# Designing a minibinder against a Xanthomonas XRE family regulator

The target was an XRE family transcriptional regulator from Xanthomonas, possibly a single domain of it.

Target sequence: MKKRRKTLRLSQKALGVLMGLPEDVAGVRINRYERAVHECDSETAQKMADALGVSLAYLYAETDELAEMIQEFSKLTHSEQQELLLSLKGKRHISSK

Starting design, an 88-residue minibinder: PSASDFSPEQRRIVEDAAANVTENTMDDVAVGEPLDIAYSLLAVRDQVEQDAAKAGETDPGRTERMVQYAEQLFLRLLPRERARRAGQ

In silico complex, binder last:
């Protein structure tokens, strides 16, 4: 989430304000959440995802590569998503032989 | 209290908090936030308190010493980082 926030050129305070936090605690709370997103309640996590323009899956992704994949995949049409999934499964099928 | 009284893990917590908040403070200034040292010191305290608790520290006196040391370190790091960015 920190990488996404910096890409959007948002301060920690600005992100917290977008999430509805009082300005006087917003930056401190965002610093906490960026270090331990799994400690947010579900409502807070959803507000954060909405403010950053990403999904909850993006926020909880264990690696930057997975988060980036989730973000790019969400931009595809349903048809494009299906084609990509078939392509990935075909590669595993071929490799597993 | 001195840094010699901290375990290696406690020292890492202190140093990580000071460095992380220094970086975030200057990043926020770079996107238009006013420089607010008192506000940044609250973030140092919160991070040290959270990390000390996760590491199993139960003595509030020890945690407060860690916070005070991290605050002092932040106050030394911030002007150095500010000068470094101004020289770029």
């Amino acid at each position: 989430m920190k990488k996404r926030r910096k890409t959007l050129r948002l301060s920690q305070k600005a992100l917290g304000v977008l999430m509805g936090l009082p300005e006087d605690v917003a930056g401190v709370r965002i610093n906490r959440y960026e270090r331990a997103v799994h400690e947010c309640d579900s409502e807070t996590a959803q507000k954060m995802a909405d403010a950053l323009g990403v999904s909850l899956a993006y926020l909880y992704a264990e690696t930057d590569e997975l988060a980036e994949m989730i973000q790019e995949f969400s931009k595809l049409t349903h048809s494009e998503q299906q084609e990509l999934l078939l392509s990935l499964k075909g590669k595993r099928h071929i490799s597993s032989k | 209290p001195s840094a010699s009284d901290f375990s290696p893990e406690q020292r890492r917590i202190v140093e990580d908090a000071a460095a992380n908040v220094t970086e975030n403070t200057m990043d926020d200034v770079a996107v238009g936030e006013p420089l607010d040292i008192a506000y940044s010191l609250l973030a140092v305290r919160d991070q040290v308190e959270q990390d000390a608790a996760k590491a199993g520290e139960t003595d509030p006196g020890r945690t407060e010493r860690m916070v005070q040391y991290a605050e002092q370190l932040f106050l030394r790091l911030l002007p150095r980082e500010r000068a470094r960015r101004a020289g770029q």

All structures and outcomes here were computed, and none was confirmed by experiment.

The binder engaged a largely basic surface with two helices. From helix 1, E23, D27 and D28 formed salt bridges with target K2, K6 and R5, while N20 and N24 hydrogen-bonded to target N31. E33, in the following loop, lay against target S11 and K13. From helix 2, Y39 rested on target K13, D24 and G27, and D46, D51 and K54 paired with target R32, R35 and E39.

Mutations always refer to the binder. Each variant was built from and compared with the reference, the best design up to that point.

## 1. E33Q/Q47Y

E33 hydrogen-bonded to target S11 and touched K13, while Q47 hydrogen-bonded to target N31 and leaned on R35. Predicted binding was far weaker, and the starting design remained the reference. The variant had no reliable docked position. Losing an acid beside a lysine, or crowding a polar site with a ring, could have been responsible.

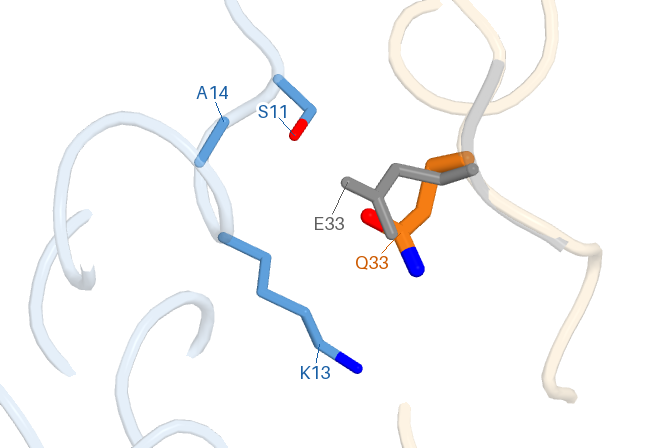
E33Q is shown near target S11, K13 and A14, with the old side chain gray, the new one orange and target residues blue. Each close-up shows one of several predicted models, with close polar atoms joined by dashes; a bond that most other predictions lack is treated as absent in the text.

## 2. S2H/A43S/R76E

Loop residue S2 and helix 3 residue R76 had no consistent target contact, and A43 in helix 2 grazed target V28 and N31. The modelled interaction got stronger, making this the new reference. S43 lightly touched target G27, V28 and N31, while H2 and E76 made no lasting contact. A more negative binder may suit this basic surface, but no mutation was tested alone.

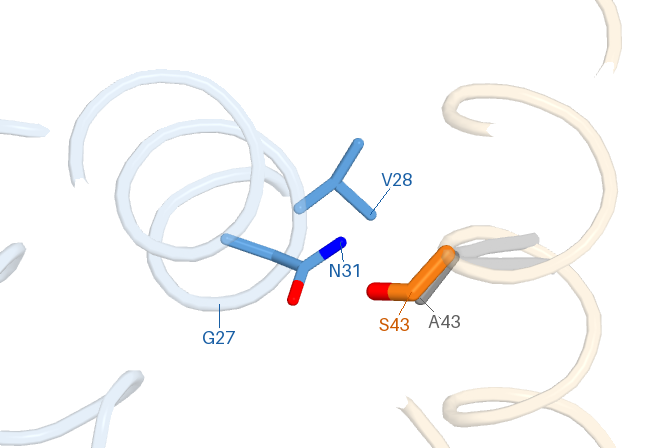
A43S is shown with target G27, V28 and N31.

## 3. V31M/Y39A/L42R

V31 rested against target R9 and S11, and L42 brushed target V28. Y39 covered target K13, D24 and G27 and hydrogen-bonded to the backbone of E23 and G27. The combination was expected to reduce affinity and was dropped. M31 added contact with target L10, but A39 only skimmed V28, and R42 only D24 and V28. Losing the tyrosine's broad ring and hydrogen bonds was a plausible cause.

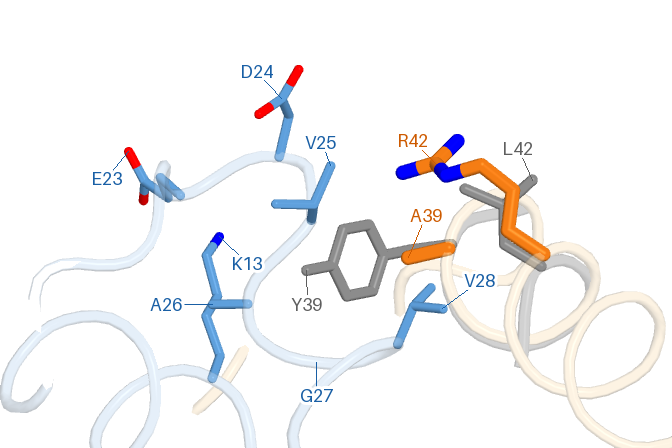
Y39A and L42R are shown with target K13 and the stretch from E23 to V28.

## 4. D27S/E33S

D27 formed a salt bridge with target K6, and E33 by now had one with target K13 besides its hydrogen bond to S11. Predicted binding weakened sharply, so the reference stood. No dependable complex emerged. Serine is short and neutral, and removing both acids probably left too little attraction to the target's lysines.

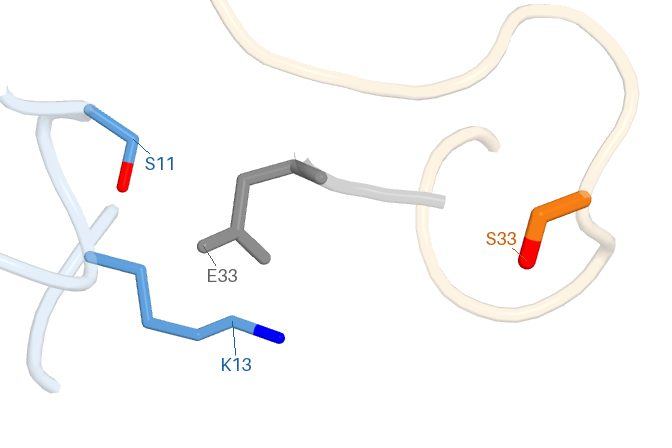
E33S, laid onto the earlier design's pose, is shown with target S11 and K13.

## 5. V14I/A19D

V14 and A19 sat in helix 1 without persistent target contacts. These mutations were expected to enhance affinity, and both were carried forward. Neither new residue engaged the target, so direct contacts did not explain the gain. Better packing within the binder or the added negative charge might have contributed.

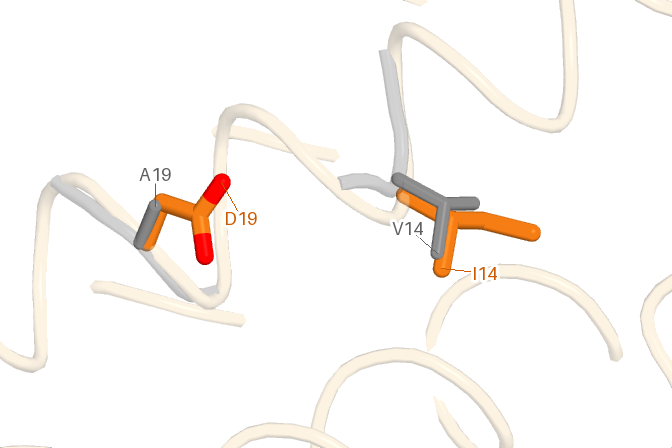
V14I and A19D are shown, with no target residue near enough to draw.

## 6. V21A/E23Q/E33N

V21 in helix 1 brushed target N31, E23 paired with target K2, and E33 held target S11 and K13. The modelled interaction became much weaker, and the variant was discarded. Its placement on the target was uncertain. Amides can hydrogen-bond but cannot form salt bridges, so the lost charge was a reasonable suspect.

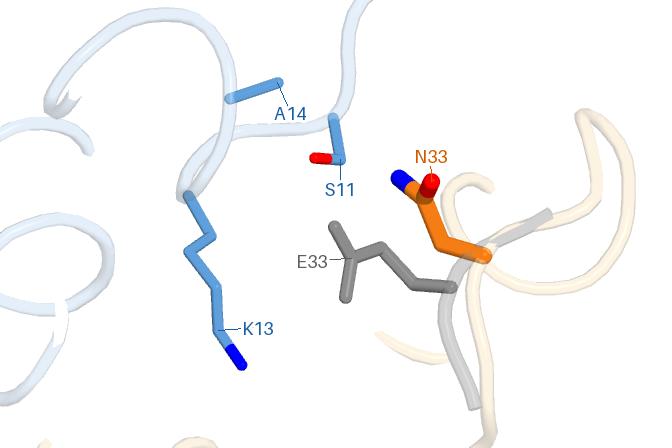
E33N, superimposed on the earlier design's pose, appears with target S11, K13 and A14.

## 7. N20Y/Q47F/Q50T

N20 and Q47 both hydrogen-bonded to target N31. Q47 also touched target R35, and Q50 in helix 2 lay along R32. A large fall in predicted affinity left the reference unchanged.

Y20 contacted target N31 and R35 and hydrogen-bonded to E34, F47 kept only R35, and T50 made glancing contacts. Binder S43 also lost its contact with N31. The rings apparently could not make up for the hydrogen bonds to that asparagine.

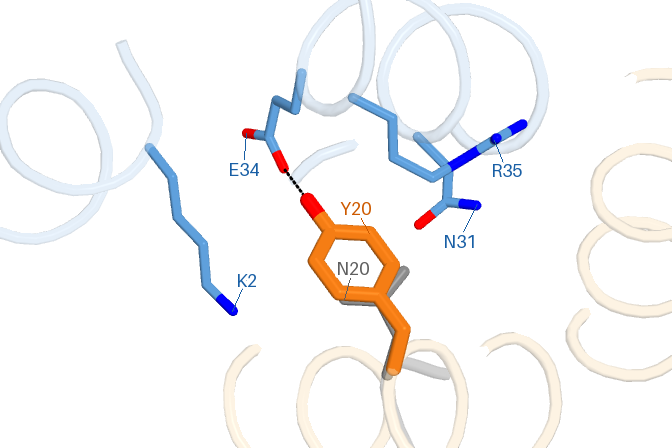
N20Y is shown with target K2, N31, E34 and R35.

## 8. E23S/S43D/Q47M

E23 paired with target K2, S43 sat against target N31, and Q47 hydrogen-bonded to N31 beside R35. Predicted binding was much weaker, and nothing was kept. The binder could not be placed with confidence. Methionine lacks glutamine's amide, and aspartate may have fitted poorly at position 43, but the causes could not be separated.

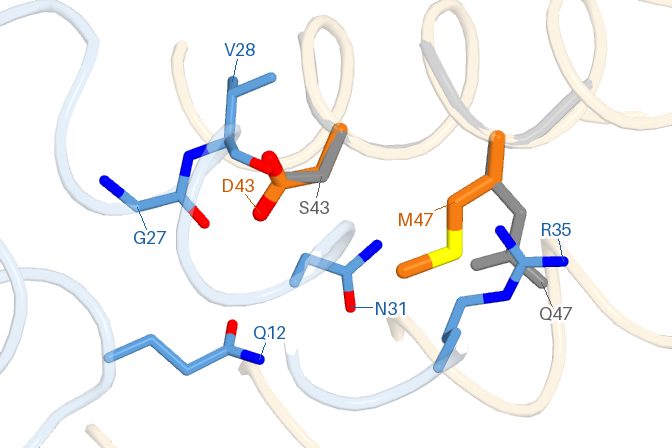
Q47M and S43D, laid onto the earlier design's pose, are shown with target Q12, G27, V28, N31 and R35.

## 9. N24D/D27G

N24 hydrogen-bonded to target K2 and N31 and touched Q12, while D27 paired with target K6. The pair was expected to reduce affinity greatly and was rejected. No convincing binding mode remained. Aspartate cannot donate hydrogen bonds as asparagine does, and glycine both removes a charge and tends to loosen a helix.

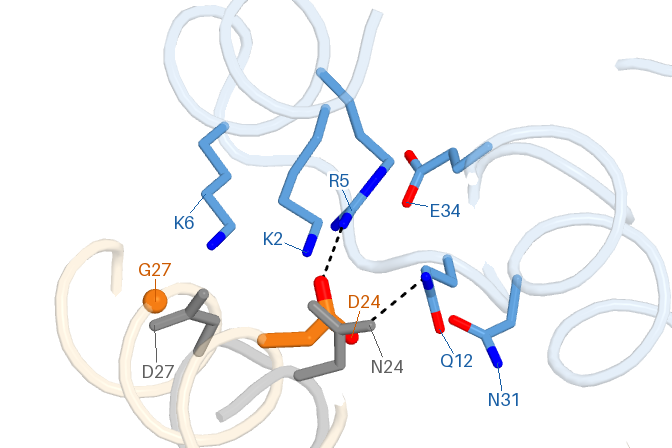
N24D and D27G are shown with target K2, R5, K6, Q12, N31 and E34.

## 10. D16E/L77E

D16 in helix 1 and L77 in helix 3 had no regular contact with the target. Predicted binding was essentially unchanged, so the reference was retained. Neither glutamate found a target partner. Extra negative charge was evidently not enough in itself to help.

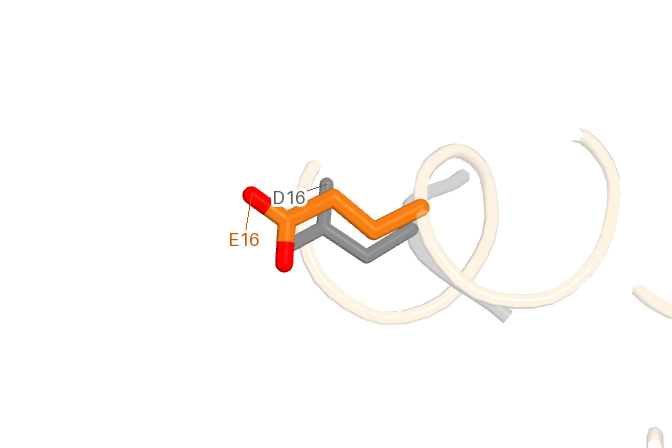
D16E is shown, with no target residue within drawing range.

## 11. I37P/L77E

I37 lay early in helix 2 and, like L77, made no lasting target contact. The modelled interaction strengthened, and this variant became the reference. Both new residues stayed off the interface, but binder L42 now settled against target V28. Proline can suit a helix's first turn and may have adjusted helix 2. The neutral result of variant 10 pointed toward I37P, although it was never tested alone.

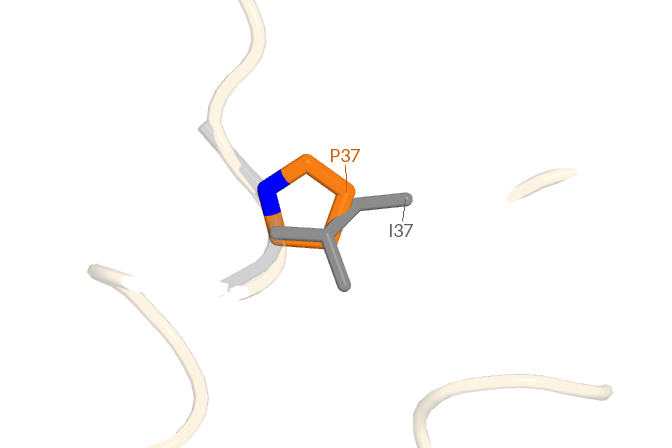
I37P is shown, with no target residue close enough to include.

## 12. N20Q/E33D

N20 hydrogen-bonded to target N31, and E33 engaged target S11 and K13. Predicted affinity held about level, and the mutations were not adopted. Q20 merely grazed target R35, D33 kept only the hydrogen bond to S11, and binder E23 lost its salt bridge with K2. The lost contacts thus seemed dispensable here, perhaps because position 33 still offered an acid to S11.

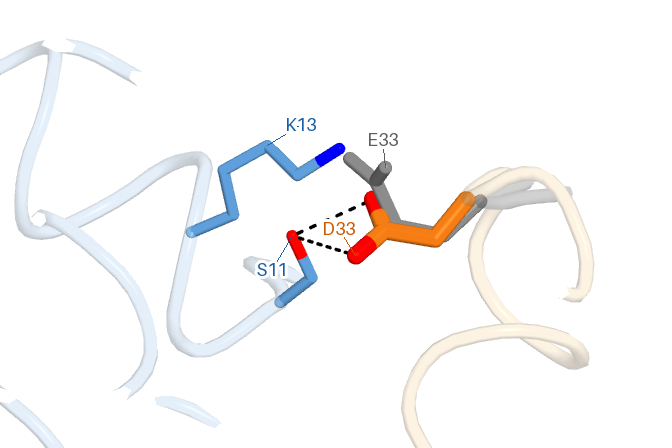
E33D is shown with target S11 and K13.

## 13. D27N/D28Q

D27 paired with target K6. D28 paired with target R5, touched S11 and hydrogen-bonded to the backbone of Q12. Predicted binding was weaker, and the reference stayed.

N27 only skimmed K6, and Q28 kept just S11. Binder E23 picked up K6 and N24 reached R5, but V31 and E33 lost packing around target S11 and K13. The rearrangement apparently fell short of replacing the aspartates.

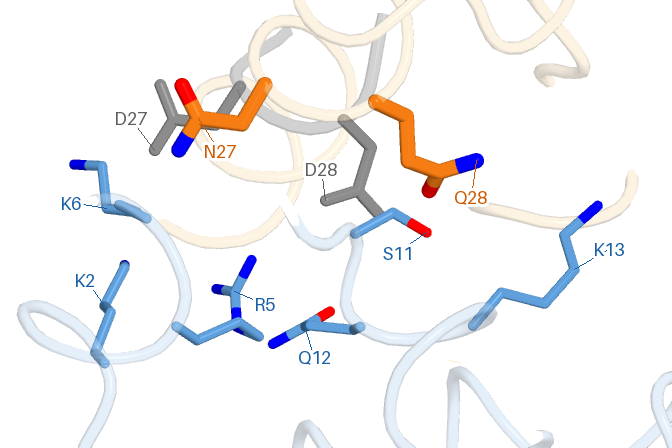
D28Q and D27N are shown with target K2, R5, K6, S11, Q12 and K13.

## 14. D28Q/V31S/Q50L

D28 engaged target R5, S11 and Q12, V31 lay against target R9 and S11, and Q50 against target R32. The modelled interaction weakened, so the variant was set aside.

L50 preserved the R32 contact, S31 shifted to target L10, and Q28 hardly reached S11. Helix 1 gained other polar contacts, but binder E33 lost target K13. The recurring disturbance suggested that D28 helped position the neighboring loop.

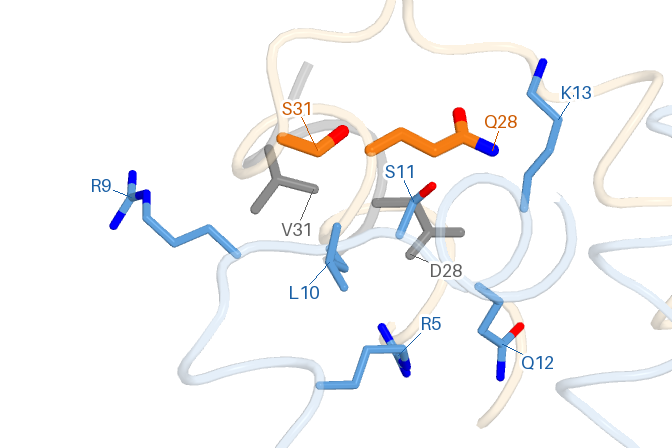
V31S and D28Q are shown with target R5, R9, L10, S11, Q12 and K13.

## 15. N24D/E33L

N24 linked target K2, N31 and Q12, while E33 held target S11 and K13. Predicted affinity dropped steeply, and neither mutation was kept.

D24 formed salt bridges with target K2 and K6 but lost N31 and approached the like-charged E34. L33 lay against target R9, L10 and S11 without a hydrogen bond. Binder E23 lost K2, and D28 lost S11 and Q12. The new salt bridges seemingly came at the expense of a better-fitting network.

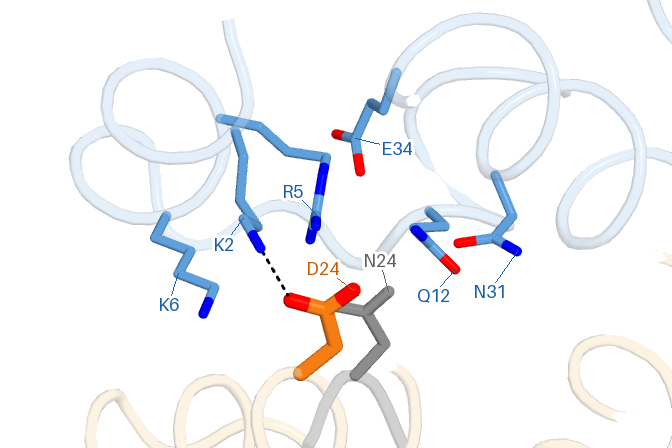
N24D is shown with target K2, R5, K6, Q12, N31 and E34.

## 16. D28E/E33D

D28 bridged target R5 and the Q12 backbone, and E33 spanned target S11 and K13. Exchanging these acids was expected to reduce affinity greatly, and the reference stood.

Each new residue retained only S11. Binder E23 gained target K6, but V31 lost S11 and L42 lost V28. Since E33D had been tolerated in variant 12, the likelier problem was glutamate's extra length at position 28.

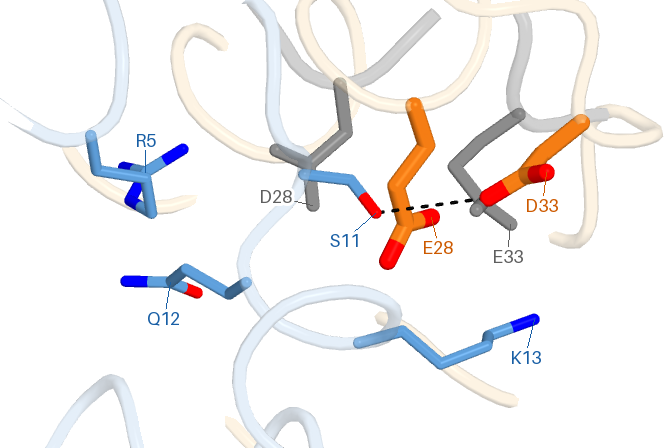
D28E and E33D are shown with target R5, S11, Q12 and K13.

## 17. D28F/Y39H

D28 contacted target R5, S11 and Q12, while Y39 covered target K13, D24 and G27. The modelled interaction was far weaker, and the variant was dropped.

F28 touched only S11. H39 lay against target D24, V25 and G27 with backbone hydrogen bonds, but lost K13. Binder E23 and D36 gained salt bridges, while V31 and E33 again lost packing. Removing the short acid at position 28 probably contributed, though histidine may also have cost something.

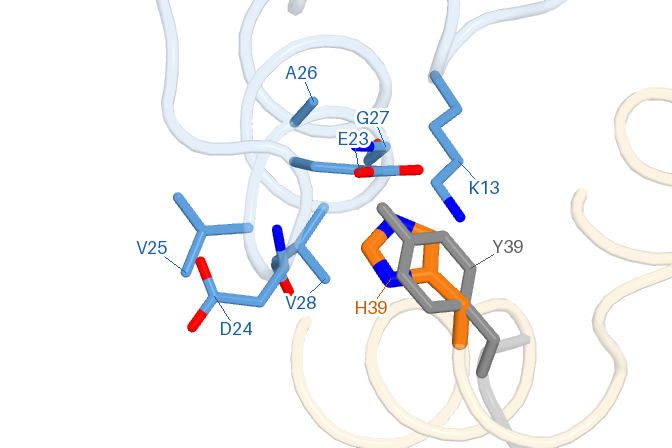
Y39H is shown with target K13 and the stretch from E23 to V28.

## 18. A30E/Q47D

A30 in helix 1 brushed target R9, and Q47 hydrogen-bonded to target N31 beside R35. Predicted binding was about the same, leaving the reference in place. E30 still only grazed R9. D47 preserved the glutamine's contacts and added a salt bridge with R35. Keeping the N31 hydrogen bond may explain the tolerance, while the new ion pair brought no evident benefit.

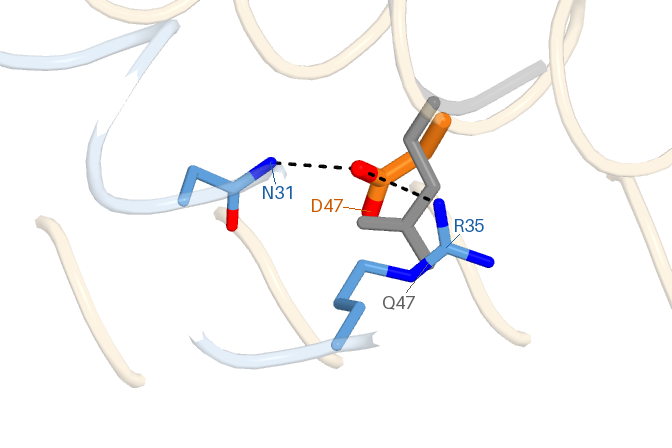
Q47D is shown with target N31 and R35.

## What the target wants from a binder

The best design was variant 11, carrying S2H/V14I/A19D/I37P/A43S/R76E/L77E. Its interface was modelled with confidence, and its predicted binding was far stronger than the starting design's.

Final sequence: PHASDFSPEQRRIIEDAADNVTENTMDDVAVGEPLDPAYSLLSVRDQVEQDAAKAGETDPGRTERMVQYAEQLFLEELPRERARRAGQ

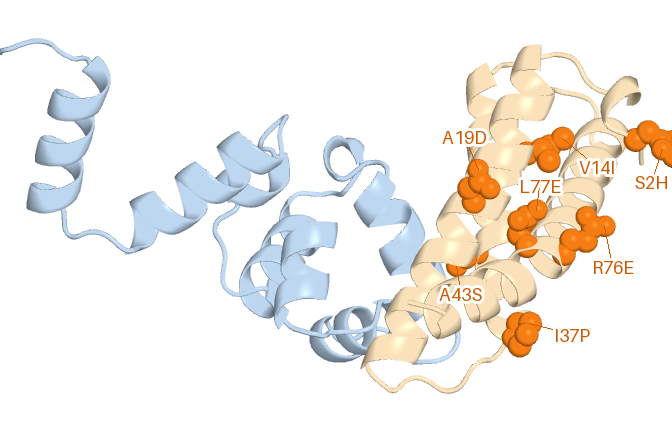
The final complex is shown with the target pale blue, the binder pale orange and the side chains that differ from the start as orange spheres.

The predictions favored preserving the original polar interface, with gains coming from its edge or beyond. Because mutations came in groups, each positional preference is an inference.

On helix 1, they favored aspartate at 28 for target R5 and the Q12 backbone, acids at 23 and 27 for target K2 and K6, and neutral asparagine at 24 between target K2 and N31. Compact V31 and an acid at 33 suited the region around target S11.

On helix 2, they favored tyrosine at 39 over target K13, D24 and G27, a small residue at 43, and glutamine or aspartate at 47 to hydrogen-bond with target N31. L42 lay against target V28. D46, D51 and K54 complemented target R32, R35 and E39, but were never varied.

The predictions argued against neutralizing the interface acids, lengthening residue 28, charging residue 24, shrinking residue 39, or putting hydrophobic or aromatic side chains at 47. An added salt bridge was no guarantee of stronger predicted binding.